# A nanobody against a SprT-like protein from Nitrososphaerota

The target was a SprT-like family protein from Nitrososphaerota, possibly a single domain of it. The site comprised helical segments near both ends of the chain and the tail that followed them.

Target sequence: MKRELNDIFKAYIVQLIIDKKTEKAIESLSQFYEIRPPDIVVGTIKGKRRTVYAVYVHRESRIYCINSEIFYNPFIIMHEFYHHLRTTAGVHKGSEKHANMYARDFIDAYKTIINVGQKHEDA

Starting nanobody: QLQLVESGGGLVQAGGSMRLSCAASRNTDLLIVGWHRQAPGKQRELVAKITFSRPNFADSVKGRFTISRDNTKNTVYLQMNSLKVEDTAVYYCAAGLLSKKWSYWGQGTQVTVSS

Modelled complex:
């Protein structure tokens, strides 16, 4: 069986980012894939327009976020992590569409799992 | 398997505070961990649970109890404030999968609130 993320783990990753533990989320996810985690920083992205909120720079193996709001945004972080994953794993196409689908899958898993957890019965 | 050990119980005056600890033998980050209590002659009841970092509480303890998780120590804490005589019970730590019933239980710790 090929290694696939289950929905509980995806939800855990999203919750870590919501809890302002983005670096732990990235490390945990990278460990699952058995890849080196990318760096992630808040900083000015040279040569980028003001409307670029985050970017993955392959040469640096690094995710740049324009501010802390973006640094703790699960959708955006998962989108940029996909670009790291595809360049490190070598099998994924790097389209923005695929990055959005990857991120959406995490967000949807989180919503589903949190709903189940809230309805967990006492017995 | 997973072993859970409660600690921190004892005798406390009404209006006082107490913290219970639930130490797990391995990581519980992907499990729901909860505190149940059973007073003499009563049914066991869920008091608080934590899903990842998200707490939920029984109405009888909302605003008085808090629950937290320290993943580096595999430990869940129940902070009990403004204790009432009615909080007197054996408190049990339990854990389980998000979609399943409570599968693992500790042995319990006695909390006695005197007036």
């Amino acid at each position: 069986m090929k290694r696939e993320l289950n929905d509980i783990f995806k939800a855990y990753i999203v919750q870590l980012i919501i809890d302002k533990k983005t670096e732990k989320a990235i490390e945990s996810l990278s460990q699952f894939y058995e890849i080196r985690p990318p760096d992630i920083v808040v900083g000015t992205i040279k040569g980028k327009r003001r409307t670029v909120y985050a970017v993955y720079v392959h040469r640096e193996s690094r995710i740049y976020c324009i501010n802390s709001e973006i640094f703790y945004n699960p959708f955006i972080i998962m989108h940029e992590f996909y670009h790291h994953l595809r360049t490190t794993a070598g099998v994924h196409k790097g389209s923005e569409k695929h990055a959005n689908m990857y991120a959406r899958d995490f967000i949807d898993a989180y919503k589903t799992i949190i709903n189940v957890g809230q309805k967990h019965e006492d017995a | 398997q997973l072993q859970l050990v409660e600690s921190g119980g004892g005798l406390v005056q009404a209006g006082g505070s107490m913290r219970l600890s639930c130490a797990a033998s391995r990581n519980t980050d992907l499990l729901i961990v909860g505190w149940h209590r059973q007073a003499p002659g009563k049914q066991r009841e869920l008091v608080a649970k934590i899903t990842f970092s998200r707490p939920n509480f029984a109405d009888s303890v909302k605003g008085r109890f808090t629950i937290s998780r320290d993943n580096t120590k595999n430990t869940v804490y129940l902070q009990m404030n403004s204790l009432k005589v009615e909080d007197t019970a054996v408190y049990y730590c339990a854990a389980g999968l998000l979609s399943k019933k409570w599968s693992y239980w500790g042995q319990g710790t006695q909390v006695t609130v005197s007036s």

Nothing was measured: all structures and binding effects were computed. Numbering is sequential along each chain and follows no antibody scheme. Residues belong to the nanobody unless identified as the target's.

## CDR2 and CDR3 along the helices and tail

In silico, the T51L/W102Y candidate's affinity improved greatly over the start. In CDR2, T51 had grazed target G117, whereas leucine also reached lightly to target I113 and I114, perhaps suiting that nonpolar patch. In CDR3, W102 had rested on target H120, but tyrosine found no steady partner, and the L97 backbone lost its hydrogen bond to that histidine. Neither substitution could be credited alone, and both were carried forward.

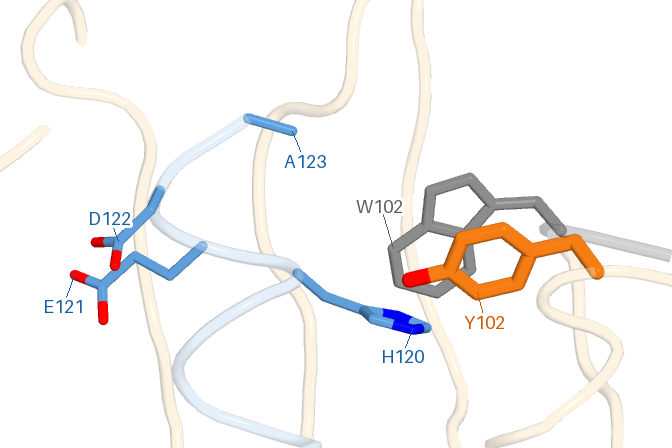
W102Y near target H120, E121, D122 and A123, with the old side chain gray, the new one orange and target residues blue. The close-ups each come from a single predicted structure, whose polar contacts are dashed; the description keeps to bonds found in a majority of the models.

With L97M, predicted binding improved. This CDR3 residue traded a faint contact with target I8 for one with target H120, while Y102 settled against target D122. The flexible methionine may have helped indirectly by letting the loop adjust. It joined the running best.

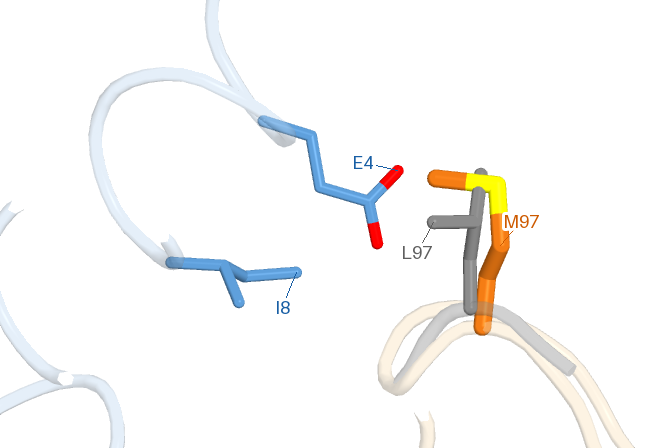
L97M near target E4 and I8.

If tested, S53D/L98Q was expected to come out far behind the running best. S53 in CDR2 had hydrogen-bonded to target D19, and L98 in CDR3 had lain against target I113, V116, G117 and H120. The candidate could not be placed reliably, leaving repulsion between aspartates and a polar amide on a nonpolar patch as plausible causes.

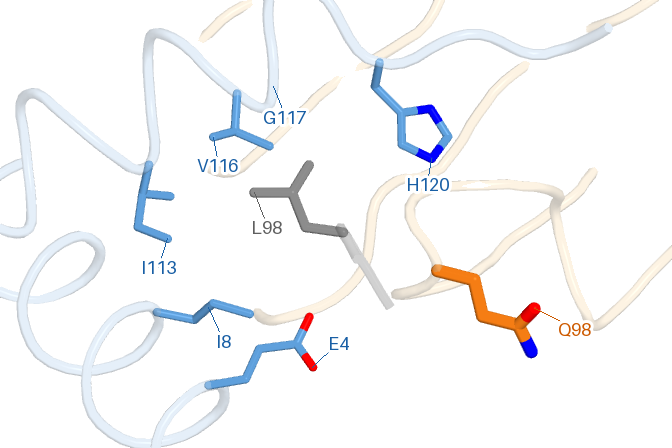
L98Q laid onto the earlier design's pose, near target I113, V116, G117 and H120.

With L98V alone included, the binder was predicted to underperform the running best by a wide margin. Of leucine's partners, the shorter valine kept only target V116. In CDR1, D29 lost its hydrogen bond and packing with target Y12, and L30 left target F9, suggesting that in this background the disturbance spread across the site.

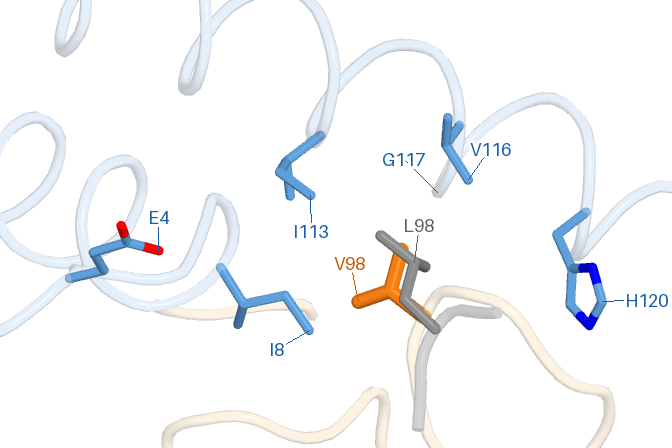
L98V near target I113, V116, G117 and H120.

## Helix contacts and their flanking positions

The computed affinity of R54H/N56H declined relative to the running best. In CDR2, H54 preserved arginine's hydrogen bond to target Y110 and contact with target I114, and exchanged packing for a hydrogen bond at target Q15. N56 had brushed target G117 and Q118; H56 brushed only the latter. L51 gained packing with target I113 and S53 a hydrogen bond to target Q15, while L98 lost target G117. These mixed changes did not clearly explain the decline.

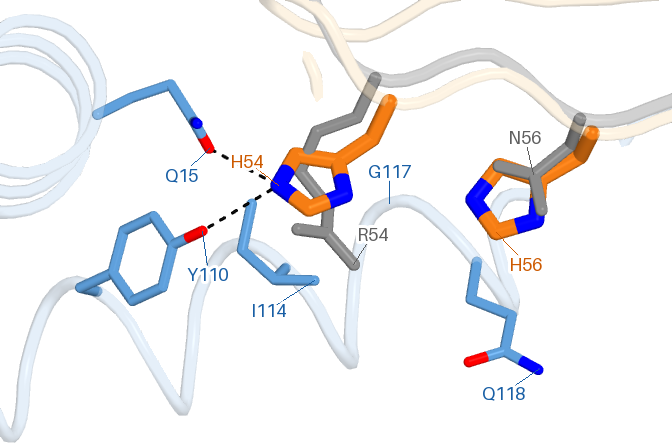
R54H/N56H near target Q15, Y110, I114, G117 and Q118.

In the case of L30N/S99G, modelled binding suffered heavily. L30 had covered target I8, F9 and Y12, but asparagine retained only the isoleucine, probably a poor match for so hydrophobic a surface. In CDR3, glycine skimmed target H120 where serine had lacked a steady partner, and L98 withdrew from target G117 and H120.

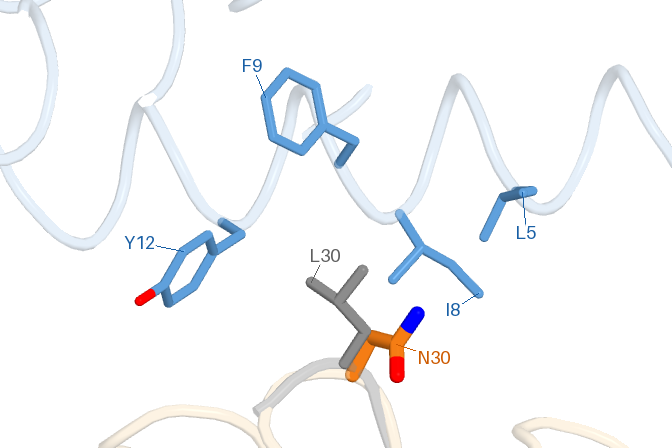
L30N near target L5, I8, F9 and Y12.

In a test, F57Y was expected to finish about level with the running best. Neither ring made lasting contact with the target from this CDR2 position, so the added hydroxyl apparently had little to act on. F57 was retained.

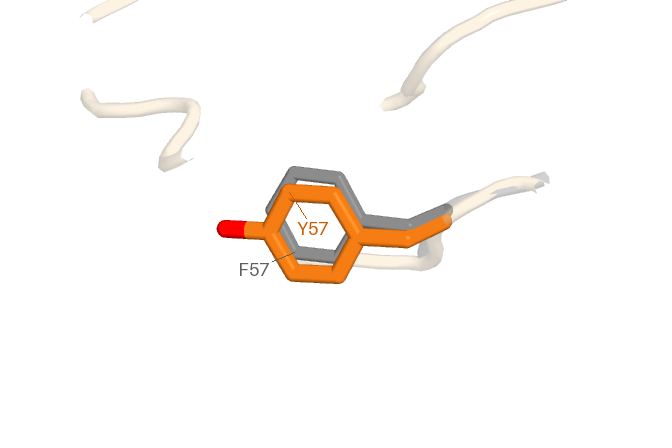
F57Y, with no target residue close enough to be drawn.

Carrying S99G by itself, the binder was predicted to underperform the running best. Glycine made a backbone hydrogen bond to target H120 that serine had lacked, but L98 lost target G117. Extra loop flexibility may have outweighed the new bond. The decline was milder than with L30N/S99G, implying that L30N had added its own cost.

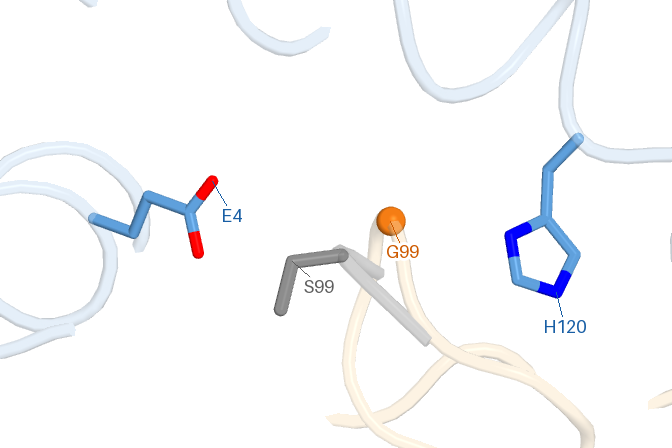
S99G near target E4 and H120.

In silico, the N56S/M97G candidate's affinity fell far below that of the running best. N56 had only grazed target G117 and Q118, and M97 target H120, yet no dependable bound arrangement emerged without them. Such light contacts did not explain the loss, although glycine might have loosened CDR3.

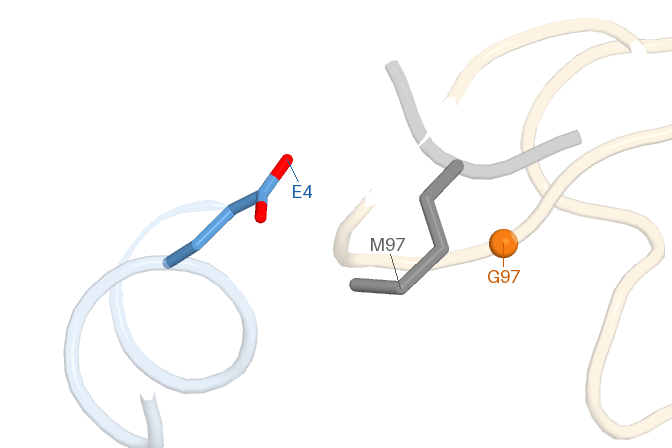
M97G laid onto the earlier design's pose, near target E4.

## The CDR2 face

As for K49S/S99Y, predicted binding suffered. K49 had lain against target Q118 and hydrogen-bonded to the backbone of target G117, Q118 and H120, at a helix end where exposed carbonyls generally welcome a positive charge. Serine made no steady contact, and the K100 backbone lost its bond to target H120. Y99, unlike S99, packed against target I8, I113 and V116, seemingly without making up the deficit.

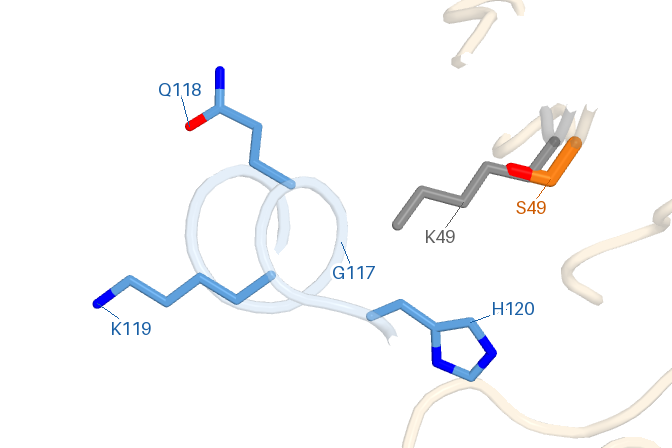
K49S near target G117, Q118, K119 and H120.

If tested, F52L was expected to trail the running best by a long way. The phenyl ring had bridged both helical segments, nestling among target I8, A11, Y12, Q15, I113 and I114. Leucine yielded no trustworthy model of the complex, suggesting that the site needed the ring's size and shape as well as its hydrophobicity.

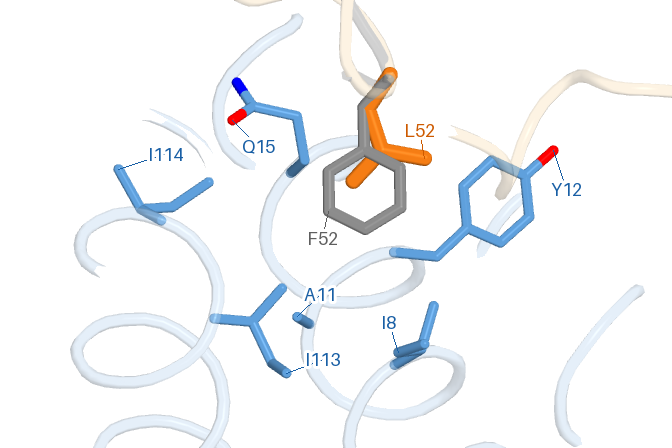
F52L laid onto the earlier design's pose, among target I8, A11, Y12, Q15, I113 and I114.

With S53H in place, the binder was predicted to fall far short of the running best. Serine's hydrogen bond to target D19 dwindled to a glancing contact, although Y102 gained target A123. The bulkier imidazole probably could not reproduce the small hydroxyl's geometry.

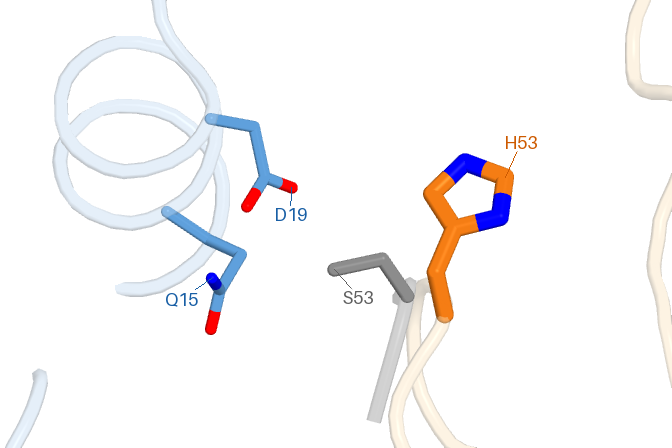
S53H near target Q15 and D19.

The computed affinity of S53R/Y102F dropped steeply relative to the running best. Arginine gave up serine's bond to target D19 and brought its positive charge close to target K21. F102 kept tyrosine's packing against target H120 and D122, making position 53 the likelier cause, though it was not isolated.

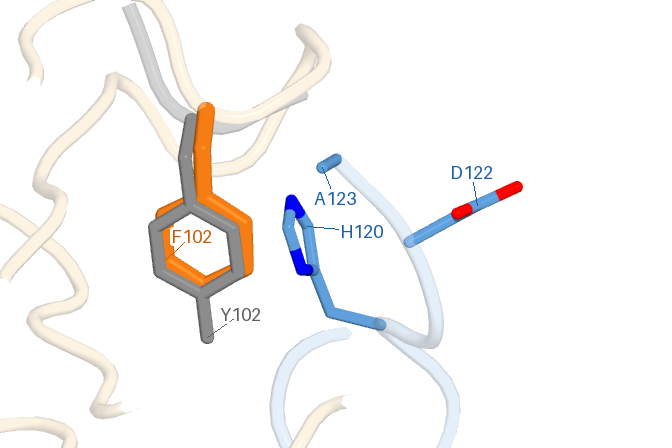
Y102F near target H120, D122 and A123.

With K49Q, modelled binding suffered severely, and the nanobody could not be positioned with confidence. Glutamine can donate hydrogen bonds, but it is shorter than lysine and uncharged. Like serine, it presumably could not replace lysine's hold on the backbone of target G117, Q118 and H120.

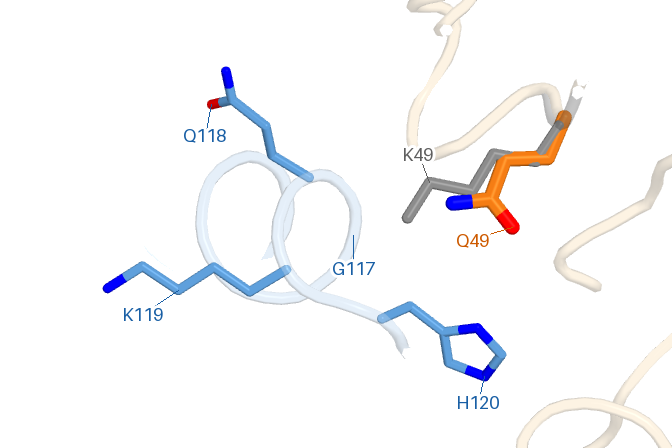
K49Q laid onto the earlier design's pose, near target G117, Q118, K119 and H120.

## The CDR1 and CDR3 side

Put to a test, L30H/M97F was expected to come out far behind the running best. Histidine kept target I8 and Y12 but, like asparagine, lost target F9. Phenylalanine merely brushed target H120, as methionine had. Poorer hydrophobic packing at position 30 was a plausible cause, though F97 could have contributed.

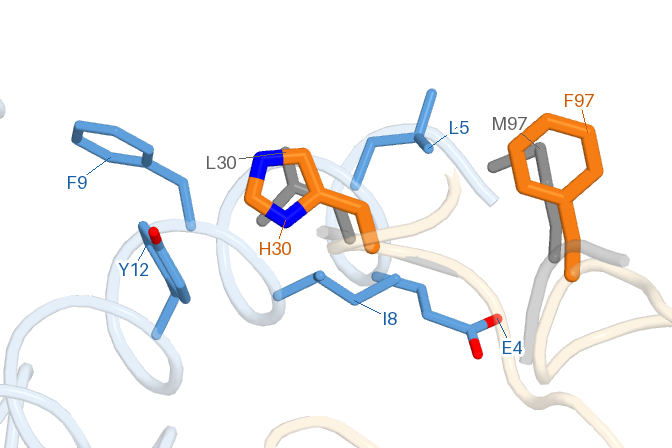
L30H/M97F near target E4, L5, I8, F9 and Y12.

With M97E/L98V included, the binder was predicted to outbind the running best. Glutamate touched target H120 as lightly as methionine had, and valine again kept only target V116. Because L98V alone had fared much worse, the recovery was attributable to M97E in the presence of valine, although its direct contacts did not explain why. Both substitutions were kept.

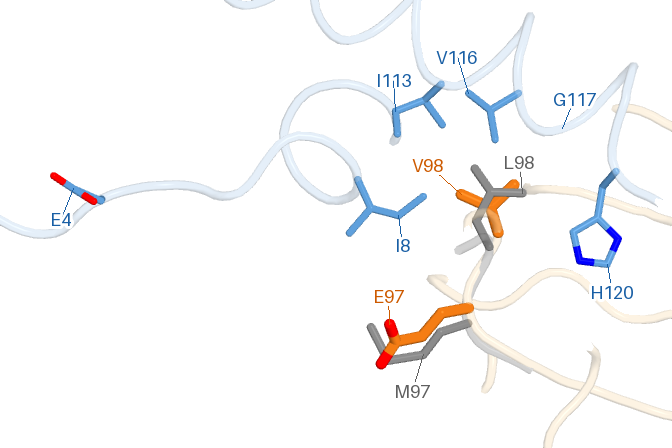
M97E/L98V near target E4, I8, I113, V116, G117 and H120.

## The interface as a whole

The best design overall was T51L/M97E/L98V/W102Y. It was predicted to bind far better than the start, and its interface was modelled with confidence.

Final sequence: QLQLVESGGGLVQAGGSMRLSCAASRNTDLLIVGWHRQAPGKQRELVAKILFSRPNFADSVKGRFTISRDNTKNTVYLQMNSLKVEDTAVYYCAAGEVSKKYSYWGQGTQVTVSS

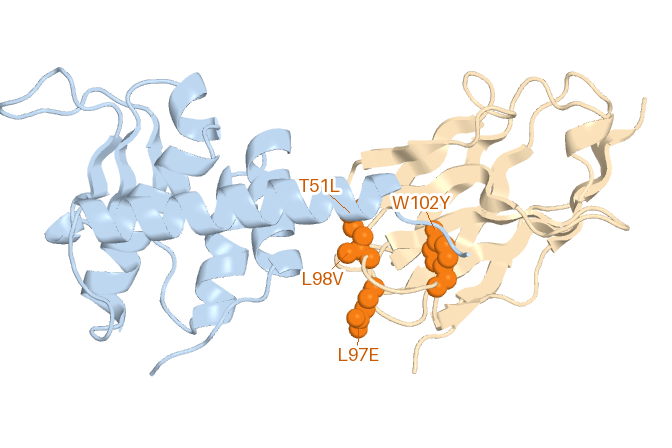
The final complex, with the target pale blue, the nanobody pale orange and the side chains that differ from the start as orange spheres.

The predictions favored an aromatic F52 between the target's helical segments and a hydrophobic L30 against target I8, F9 and Y12. Around these, they favored the long, positive K49 at the helix end and the small hydroxyl of S53 beside target D19. Hydrogen bonds from D29, R54 and the K100 backbone reached target Y12, Y110 and H120 respectively, while L51 rested on target I113 and Y102 on the tail.

Position 98 did best with a nonpolar side chain that depended on its neighbor: leucine beside M97, or valine beside E97. The predictions argued against leucine at 52, shorter neutral residues at 49, bulky or charged residues at 53, polar residues at 30 and glycine at 97 or 99, though several of these were seen only in paired substitutions.